Designing a nanobody against a DUF503 protein

How can a binder cover an exposed patch of oily side chains while accommodating the charges scattered around it? That was the problem posed by a site, made mostly of beta strands, on a DUF503 domain-containing protein from Bacillota. Burying nonpolar surface is generally favorable, but charged groups pay a price for leaving water unless they find partners.

Target sequence: MIIGICRIEIFLPNSQSLKEKRRVLKSLIQKLRQKFNISIAEIENQDKWQKTTLAIVCVSSSSRFVNKVIEQILNEIEKFNDGHVINYDIEII

Starting nanobody: QVQLQESGGGLVQPGGSLRLSCAASGRVLSILEASWFRQAPGKEREFVAVALKRRGKTFYADSVQGRFTVSRDDAKNTVYLQMNSLKPEDTAVYYCAINVPRPSGGSTEYWGQGTQVTVSA

Folding the sequences together gives this model.
Amino acid sequence: MIIGICRIEIFLPNSQSLKEKRRVLKSLIQKLRQKFNISIAEIENQDKWQKTTLAIVCVSSSSRFVNKVIEQILNEIEKFNDGHVINYDIEII
Amino acid sequence: QVQLQESGGGLVQPGGSLRLSCAASGRVLSILEASWFRQAPGKEREFVAVALKRRGKTFYADSVQGRFTVSRDDAKNTVYLQMNSLKPEDTAVYYCAINVPRPSGGSTEYWGQGTQVTVSA
Repeated sequence: MIIGICRIEIFLPNSQSLKEKRRVLKSLIQKLRQKFNISIAEIENQDKWQKTTLAIVCVSSSSRFVNKVIEQILNEIEKFNDGHVINYDIEII
Repeated sequence: QVQLQESGGGLVQPGGSLRLSCAASGRVLSILEASWFRQAPGKEREFVAVALKRRGKTFYADSVQGRFTVSRDDAKNTVYLQMNSLKPEDTAVYYCAINVPRPSGGSTEYWGQGTQVTVSA
């Protein structure tokens, strides 16, 4: 059993309120859940208008597959015009 | 363990220029995100500009777009804000903030004490 854990910090340049941030974030999370078999939630920076930290967890029998999924998720976030990756950390257990 | 010192504030006439500096000292392995905020008397602190390490991207508040330029010198752990075409509305205390990676994952945010910028006719 291989567990992938990814923490992603994202800057949201066009968000001007917590309400706008939550709407943008809900759209991003829904898009990622539809494309990937993952658990995802905001874990830090909930009080910030222009910043979020997402945690993503996936499970597989293959570490290569877990790494591939995380790479694809990062690429999807980079395509998202309203969000820019600041930093990310990956842990494979 | 990380301290920020802003400098370069002062009194300037409308249309003038100032350059703010923010020097980080202590254990600064890298600066993931460097930001400027400002707070005018009786108002909430507002975002001004940010410089991301990743891909070198910068973003600005609409009120300063085209007049202010954020930059960074990672070798000196120093962040700059070049302010041109200053207006009385730019009068505020300007704060520098940086995010530094934690060994345990994620980042820690550090703030300076602020520097006063006054734009007066």

Every structure and binding change described here was computed by a model, and none was measured. Residues are numbered sequentially along each chain, without an antibody numbering scheme.

Initially, the nanobody's framework and first two binding loops, CDR1 and CDR2, lay over the target's Phe11 and Ile86, while its CDR3 reached the target's Glu9, Glu44, Lys48, Lys51 and Asp89. Each step made one mutation in the nanobody and was compared with the reference, the best design up to that point.

Step 1 was p.Val50Leu in CDR2, where valine rested against the target's Phe11. The mutation was predicted to impair binding severely. No reliable bound arrangement emerged, suggesting that the space beside the ring could not take a longer side chain.

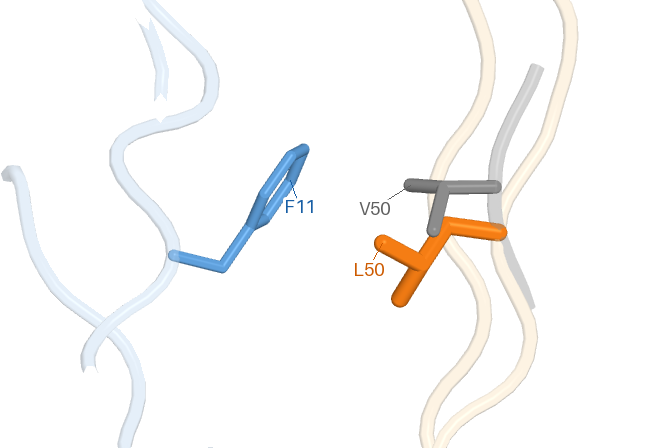
The p.Val50Leu mutation beside target Phe11, with the old side chain gray, the new one orange and target residues blue, as in all close-ups. Here and below, any dashes link polar atoms that lie close in one sampled model; the discussion ignores those that don't recur across predictions.

In step 2, p.Asn99Asp altered a CDR3 residue that hydrogen-bonded to the target's Lys51. This was expected to hurt badly, and the model could not settle on a complex. An acid beside a lysine looks attractive, but the charge may have been costly to bury or repelled by the target's Glu9.

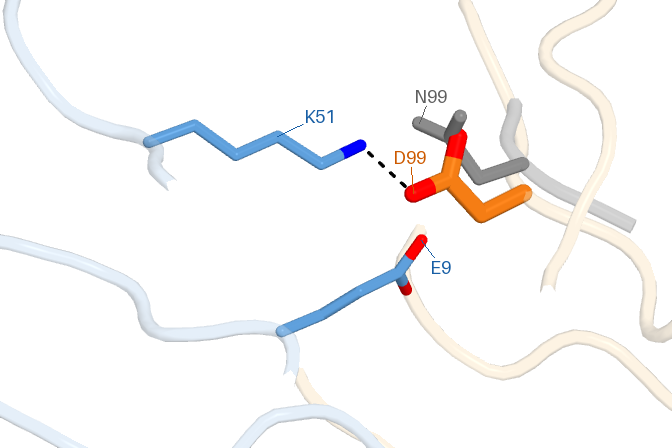
The p.Asn99Asp mutation with target Glu9 and Lys51.

Step 3, p.Phe59Trp, enlarged a CDR2 ring that contacted the target's Phe11, Pro13 and His84. The modelled interaction got much weaker, with no dependable placement of the nanobody. Tryptophan was probably too large for a space bounded by three residues.

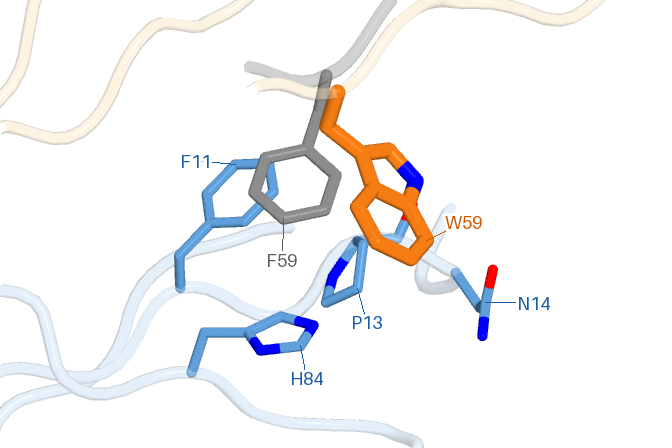
The p.Phe59Trp mutation with target Phe11, Pro13, Asn14 and His84.

Step 4 introduced p.Ser107Met in CDR3, where serine hydrogen-bonded to the target's Glu9 through both backbone and side chain. The change was expected to enhance affinity, and this design became the reference. Methionine lay against the target's Glu9 and Ile86, so added nonpolar contact plausibly outweighed the lost hydrogen bonds. Meanwhile, the target's Lys51 lost its hydrogen bond to the nanobody's Asn99 and gained a salt bridge to its Glu109.

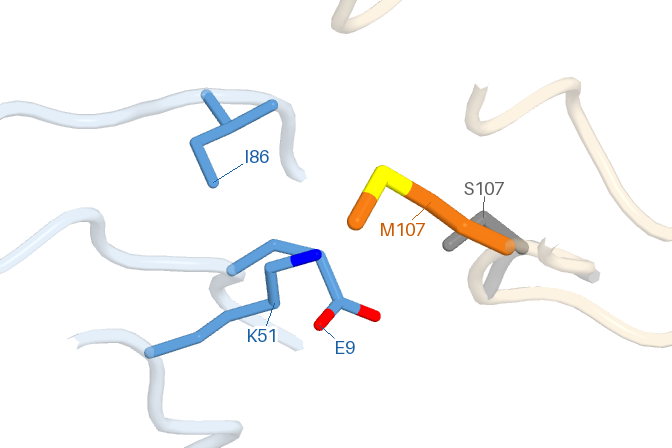
The p.Ser107Met mutation with target Glu9, Lys51 and Ile86.

In step 5, p.Arg102Gln removed a CDR3 charge that paired with the target's Glu44 but also sat near the target's positive Arg7. The variant was expected to be a far weaker binder. Glutamine made no lasting contact, which implied that the salt bridge was worth more than relief from the repulsion.

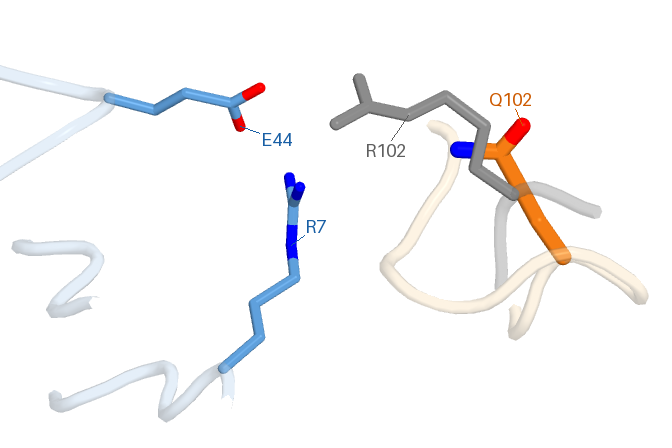
The p.Arg102Gln mutation with target Arg7 and Glu44.

Step 6, p.Gly106Ser, added a side chain where the CDR3 backbone hydrogen-bonded to the target's Asp89. Predicted binding was sharply impaired, and the bound geometry became uncertain. Glycine permits backbone angles that other residues disfavor, and the loop may have relied on that freedom.

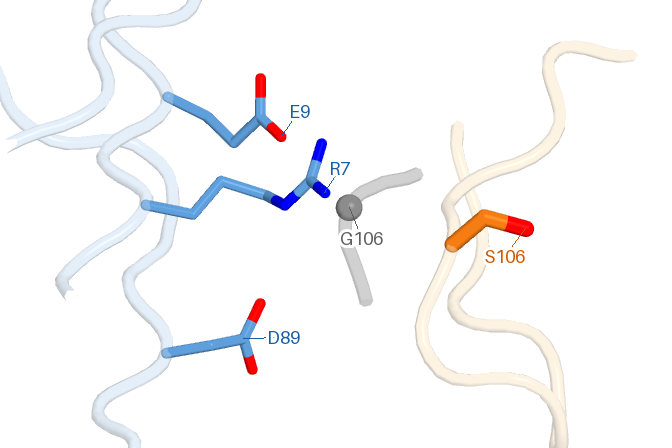
The p.Gly106Ser mutation, overlaid on the reference pose, with target Arg7, Glu9 and Asp89.

Step 7 was p.Leu52Asp, at a CDR2 leucine that leaned on the target's Ile86. It was expected to reduce affinity greatly and yielded no credible complex. Aspartate presumably gave up nonpolar contact while bringing a charge into an oily environment.

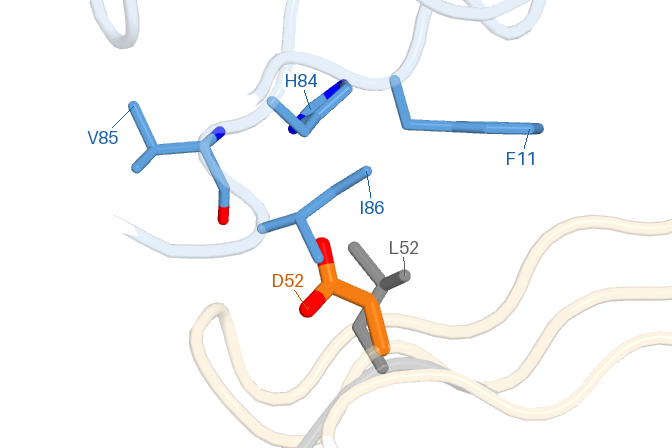
The p.Leu52Asp mutation, overlaid on the reference pose, with target Phe11, His84, Val85 and Ile86.

In step 8, p.Leu52Ala shortened that same leucine beside the target's Ile86 without adding charge. The modelled interaction again got far weaker, and the nanobody's position was unresolved. Charge alone therefore seemed insufficient to explain the aspartate result, and leucine's bulk probably mattered.

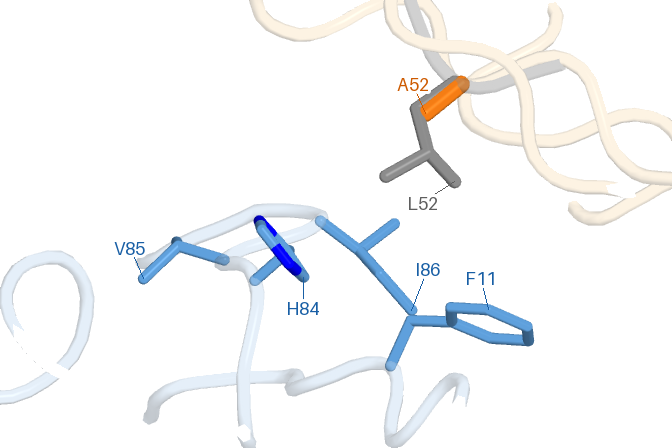
The p.Leu52Ala mutation, overlaid on the reference pose, with target Phe11, His84, Val85 and Ile86.

Step 9, p.Glu33Met, replaced a CDR1 glutamate that formed a salt bridge with the target's Lys51 and touched its Ile86. This was predicted to improve binding and was carried into the reference. Methionine contacted both Phe11 and Ile86 of the target, and probably suited that nonpolar setting better than an acid did.

The surrounding contacts shifted too. The nanobody's Leu52 moved its packing from the target's Ile86 to Phe11, and its Asn99 regained the hydrogen bond to target Lys51. Its Gly106 lost the bond to target Asp89, and its Glu109 lost a salt bridge to target Lys48.

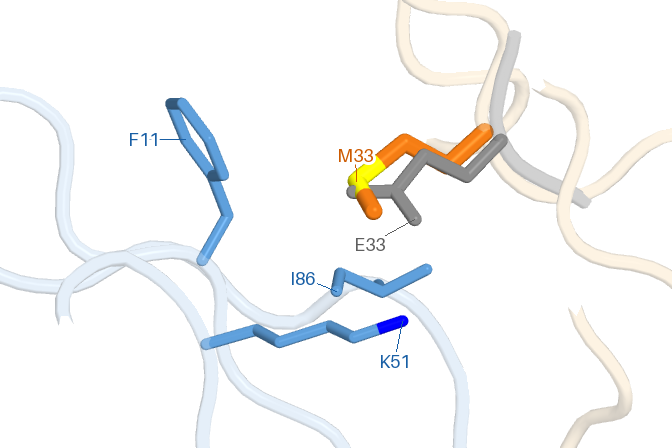
The p.Glu33Met mutation with target Phe11, Lys51 and Ile86.

Step 10 was p.Gly106Leu, at a glycine that now only grazed the target's Arg7, Glu9 and Asp89. The mutation was expected to hurt. Leucine did pack against the target's Arg7 and Glu9, but nonpolar contact with charged residues apparently failed to repay the loss of glycine's flexibility.

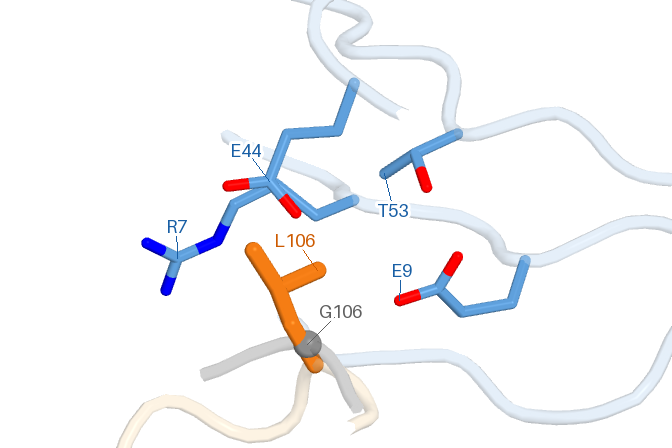
The p.Gly106Leu mutation with target Arg7, Glu9, Glu44 and Thr53.

In step 11, p.Leu52Gly deleted the side chain now resting on the target's Phe11. A much weaker binder was predicted, with no well-defined complex. As with aspartate and alanine, the likely cost was leaving the nonpolar patch poorly covered.

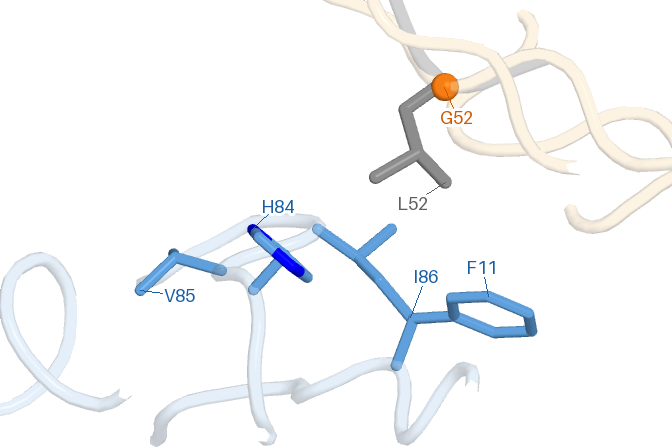
The p.Leu52Gly mutation, overlaid on the reference pose, with target Phe11, His84, Val85 and Ile86.

Step 12, p.Met33Arg, put a positive charge where methionine spanned the target's Phe11 and Ile86. It was expected to reduce affinity drastically, and no trustworthy arrangement was found. Arginine would probably have been partly buried, and close to the like charge of the target's Lys51.

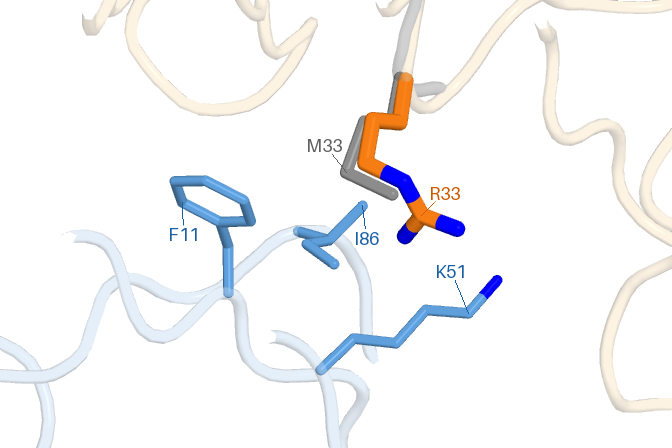
The p.Met33Arg mutation, overlaid on the reference pose, with target Phe11, Lys51 and Ile86.

Step 13 tried p.Gly106Ile at the glycine lightly brushing the target's Arg7, Glu9 and Asp89. The modelled interaction got weaker. Isoleucine met the target's Glu44, and the nanobody's Met107 gained a backbone hydrogen bond to target Glu9, yet neither sufficed. A need for glycine's flexibility would fit all three substitutions, although the contacts did not explain why the smallest, serine, had cost the most against its earlier reference.

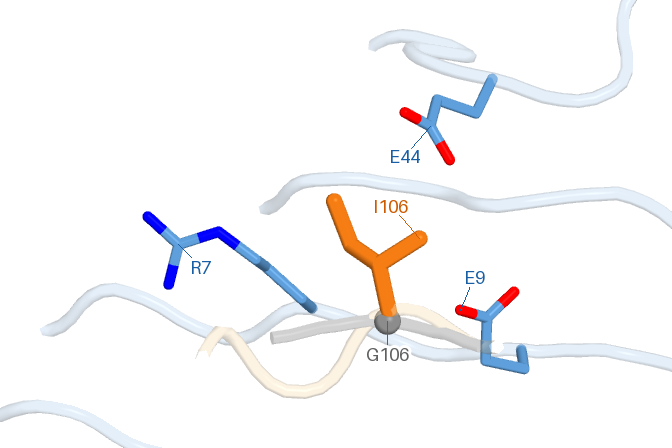
The p.Gly106Ile mutation with target Arg7, Glu9 and Glu44.

In step 14, p.Met107Ser restored the original residue where methionine lay against the target's Glu9 and Ile86. The reversal was predicted to impair binding. Serine recovered both hydrogen bonds to target Glu9, and the nanobody's Gly106 bonded to target Asp89 again, but its Leu52 lost contact with target Phe11. Here too, nonpolar packing appeared more valuable than extra hydrogen bonds.

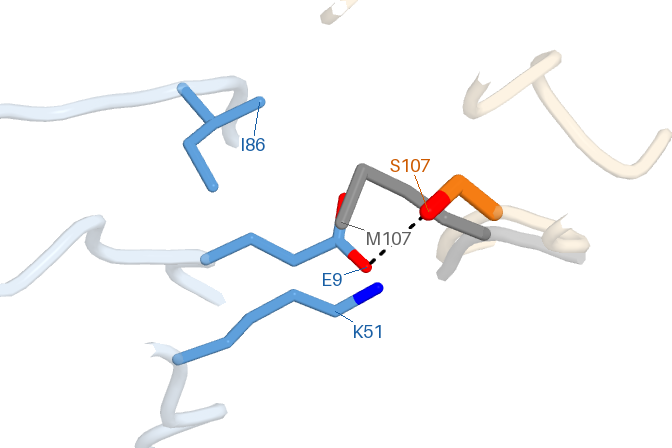
The p.Met107Ser mutation with target Glu9, Lys51 and Ile86.

Step 15, p.Met107Phe, offered an aromatic ring in place of the methionine touching the target's Glu9 and Ile86. This was expected to hurt considerably, and the model gave no convincing complex. Being nonpolar was evidently not enough, perhaps because a rigid ring could not bend into the space as methionine did.

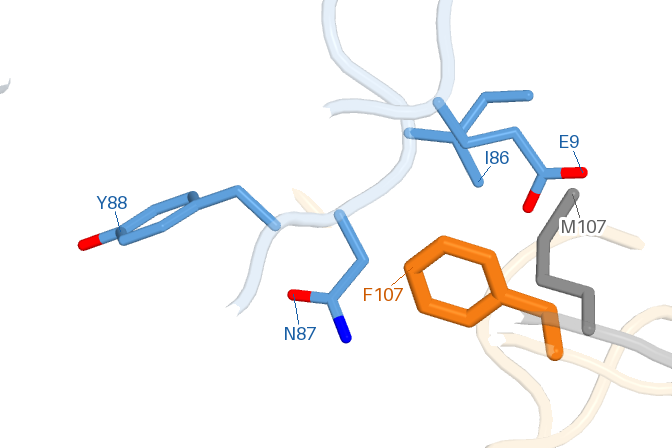
The p.Met107Phe mutation with target Glu9, Ile86, Asn87 and Tyr88.

Step 16 was p.Val50Thr, which exchanged a methyl group for a hydroxyl on the valine beside the target's Phe11. The mutation was expected to help, and it entered the reference. Threonine kept the contact with Phe11 and, unlike leucine, preserved valine's compact, branched shape. That may explain why it fitted, but the contacts did not reveal the source of the gain.

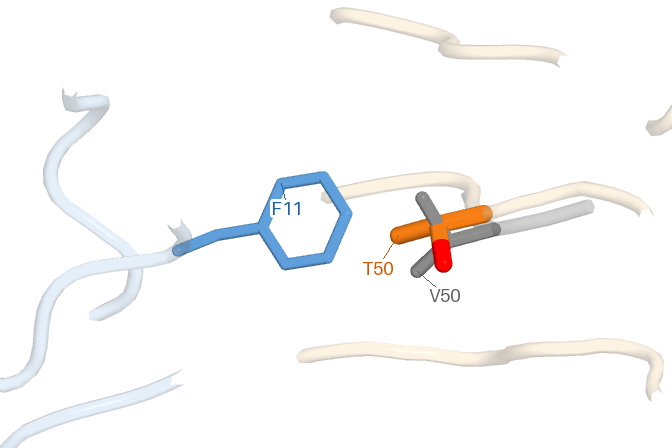
The p.Val50Thr mutation with target Phe11.

In step 17, p.Met33Trp enlarged the residue bridging the target's Phe11 and Ile86. Predicted affinity fell steeply, and the binding geometry was left in doubt. Taken with glutamate and arginine, this suggested a position suited to an uncharged, slender side chain.

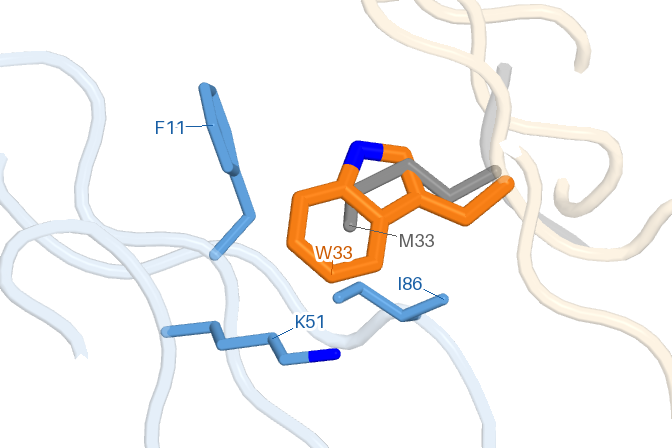
The p.Met33Trp mutation with target Phe11, Lys51 and Ile86.

Step 18, p.Ser104Arg, changed a CDR3 serine that had no consistent contact with the target. Binding was predicted to stay about the same, so the reference was retained. Arginine only skimmed the target's Arg7, and the position probably lay too far out to matter much.

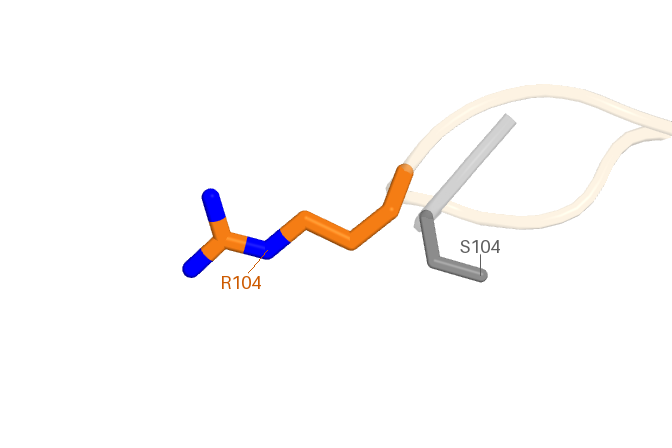
The p.Ser104Arg mutation, with no target residue near enough to be drawn.

Step 19, p.Met107Tyr, placed a hydroxyl-bearing ring where methionine met the target's Glu9 and Ile86. The variant was expected to be a much weaker binder. Tyrosine kept contact with target Glu9 and hydrogen-bonded to target Asn45, but no longer packed against Ile86. Like phenylalanine, it seemed the wrong shape for this space.

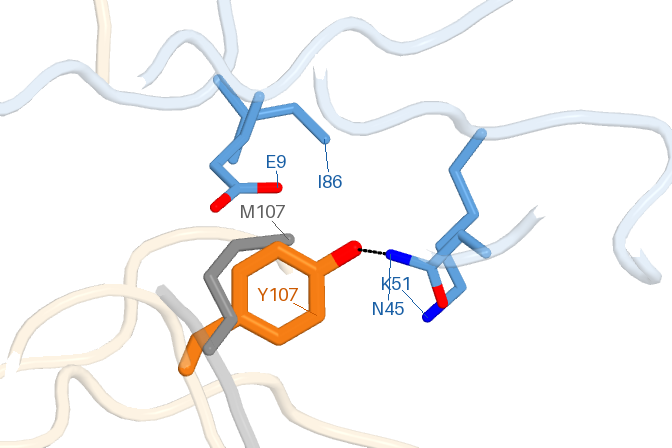
The p.Met107Tyr mutation with target Glu9, Asn45, Lys51 and Ile86.

The best design overall carried p.Glu33Met/p.Val50Thr/p.Ser107Met. It was expected to be a far stronger binder than the starting nanobody, and its interface was modelled with confidence.

Final nanobody: QVQLQESGGGLVQPGGSLRLSCAASGRVLSILMASWFRQAPGKEREFVATALKRRGKTFYADSVQGRFTVSRDDAKNTVYLQMNSLKPEDTAVYYCAINVPRPSGGMTEYWGQGTQVTVSA

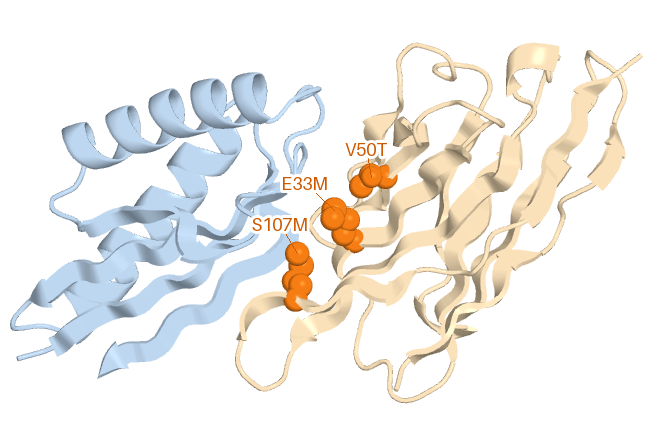
The final complex, with the target pale blue, the nanobody pale orange and side chains that differ from the start shown as orange spheres.

For this target, the predictions favored close-fitting, largely nonpolar cover over its Phe11 and Ile86. On the nanobody, that meant flexible methionines at 33 and 107, leucine's bulk at 52, phenylalanine at 59 and a small branched residue at 50, preferably threonine. The nanobody's Phe47 also lay on target Phe11, and its Leu32 on target Asn87, though neither was varied.

Around this core, the predictions favored the nanobody's Arg102 paired with target Glu44, a neutral Asn99 facing target Lys51, and Gly106, whose backbone bonded to target Asp89 in the final model. Further, untested links joined the nanobody's Arg54 and Lys57 to target Glu78, its Lys57 to target His84, and its Glu109 to target Lys51. The changes to avoid in the nanobody, by these predictions, were charge at 33, 52 or 99, larger side chains at 50 or 59, bulky rings at 33 or 107, shrinking Leu52, neutralizing Arg102 and adding a side chain at 106.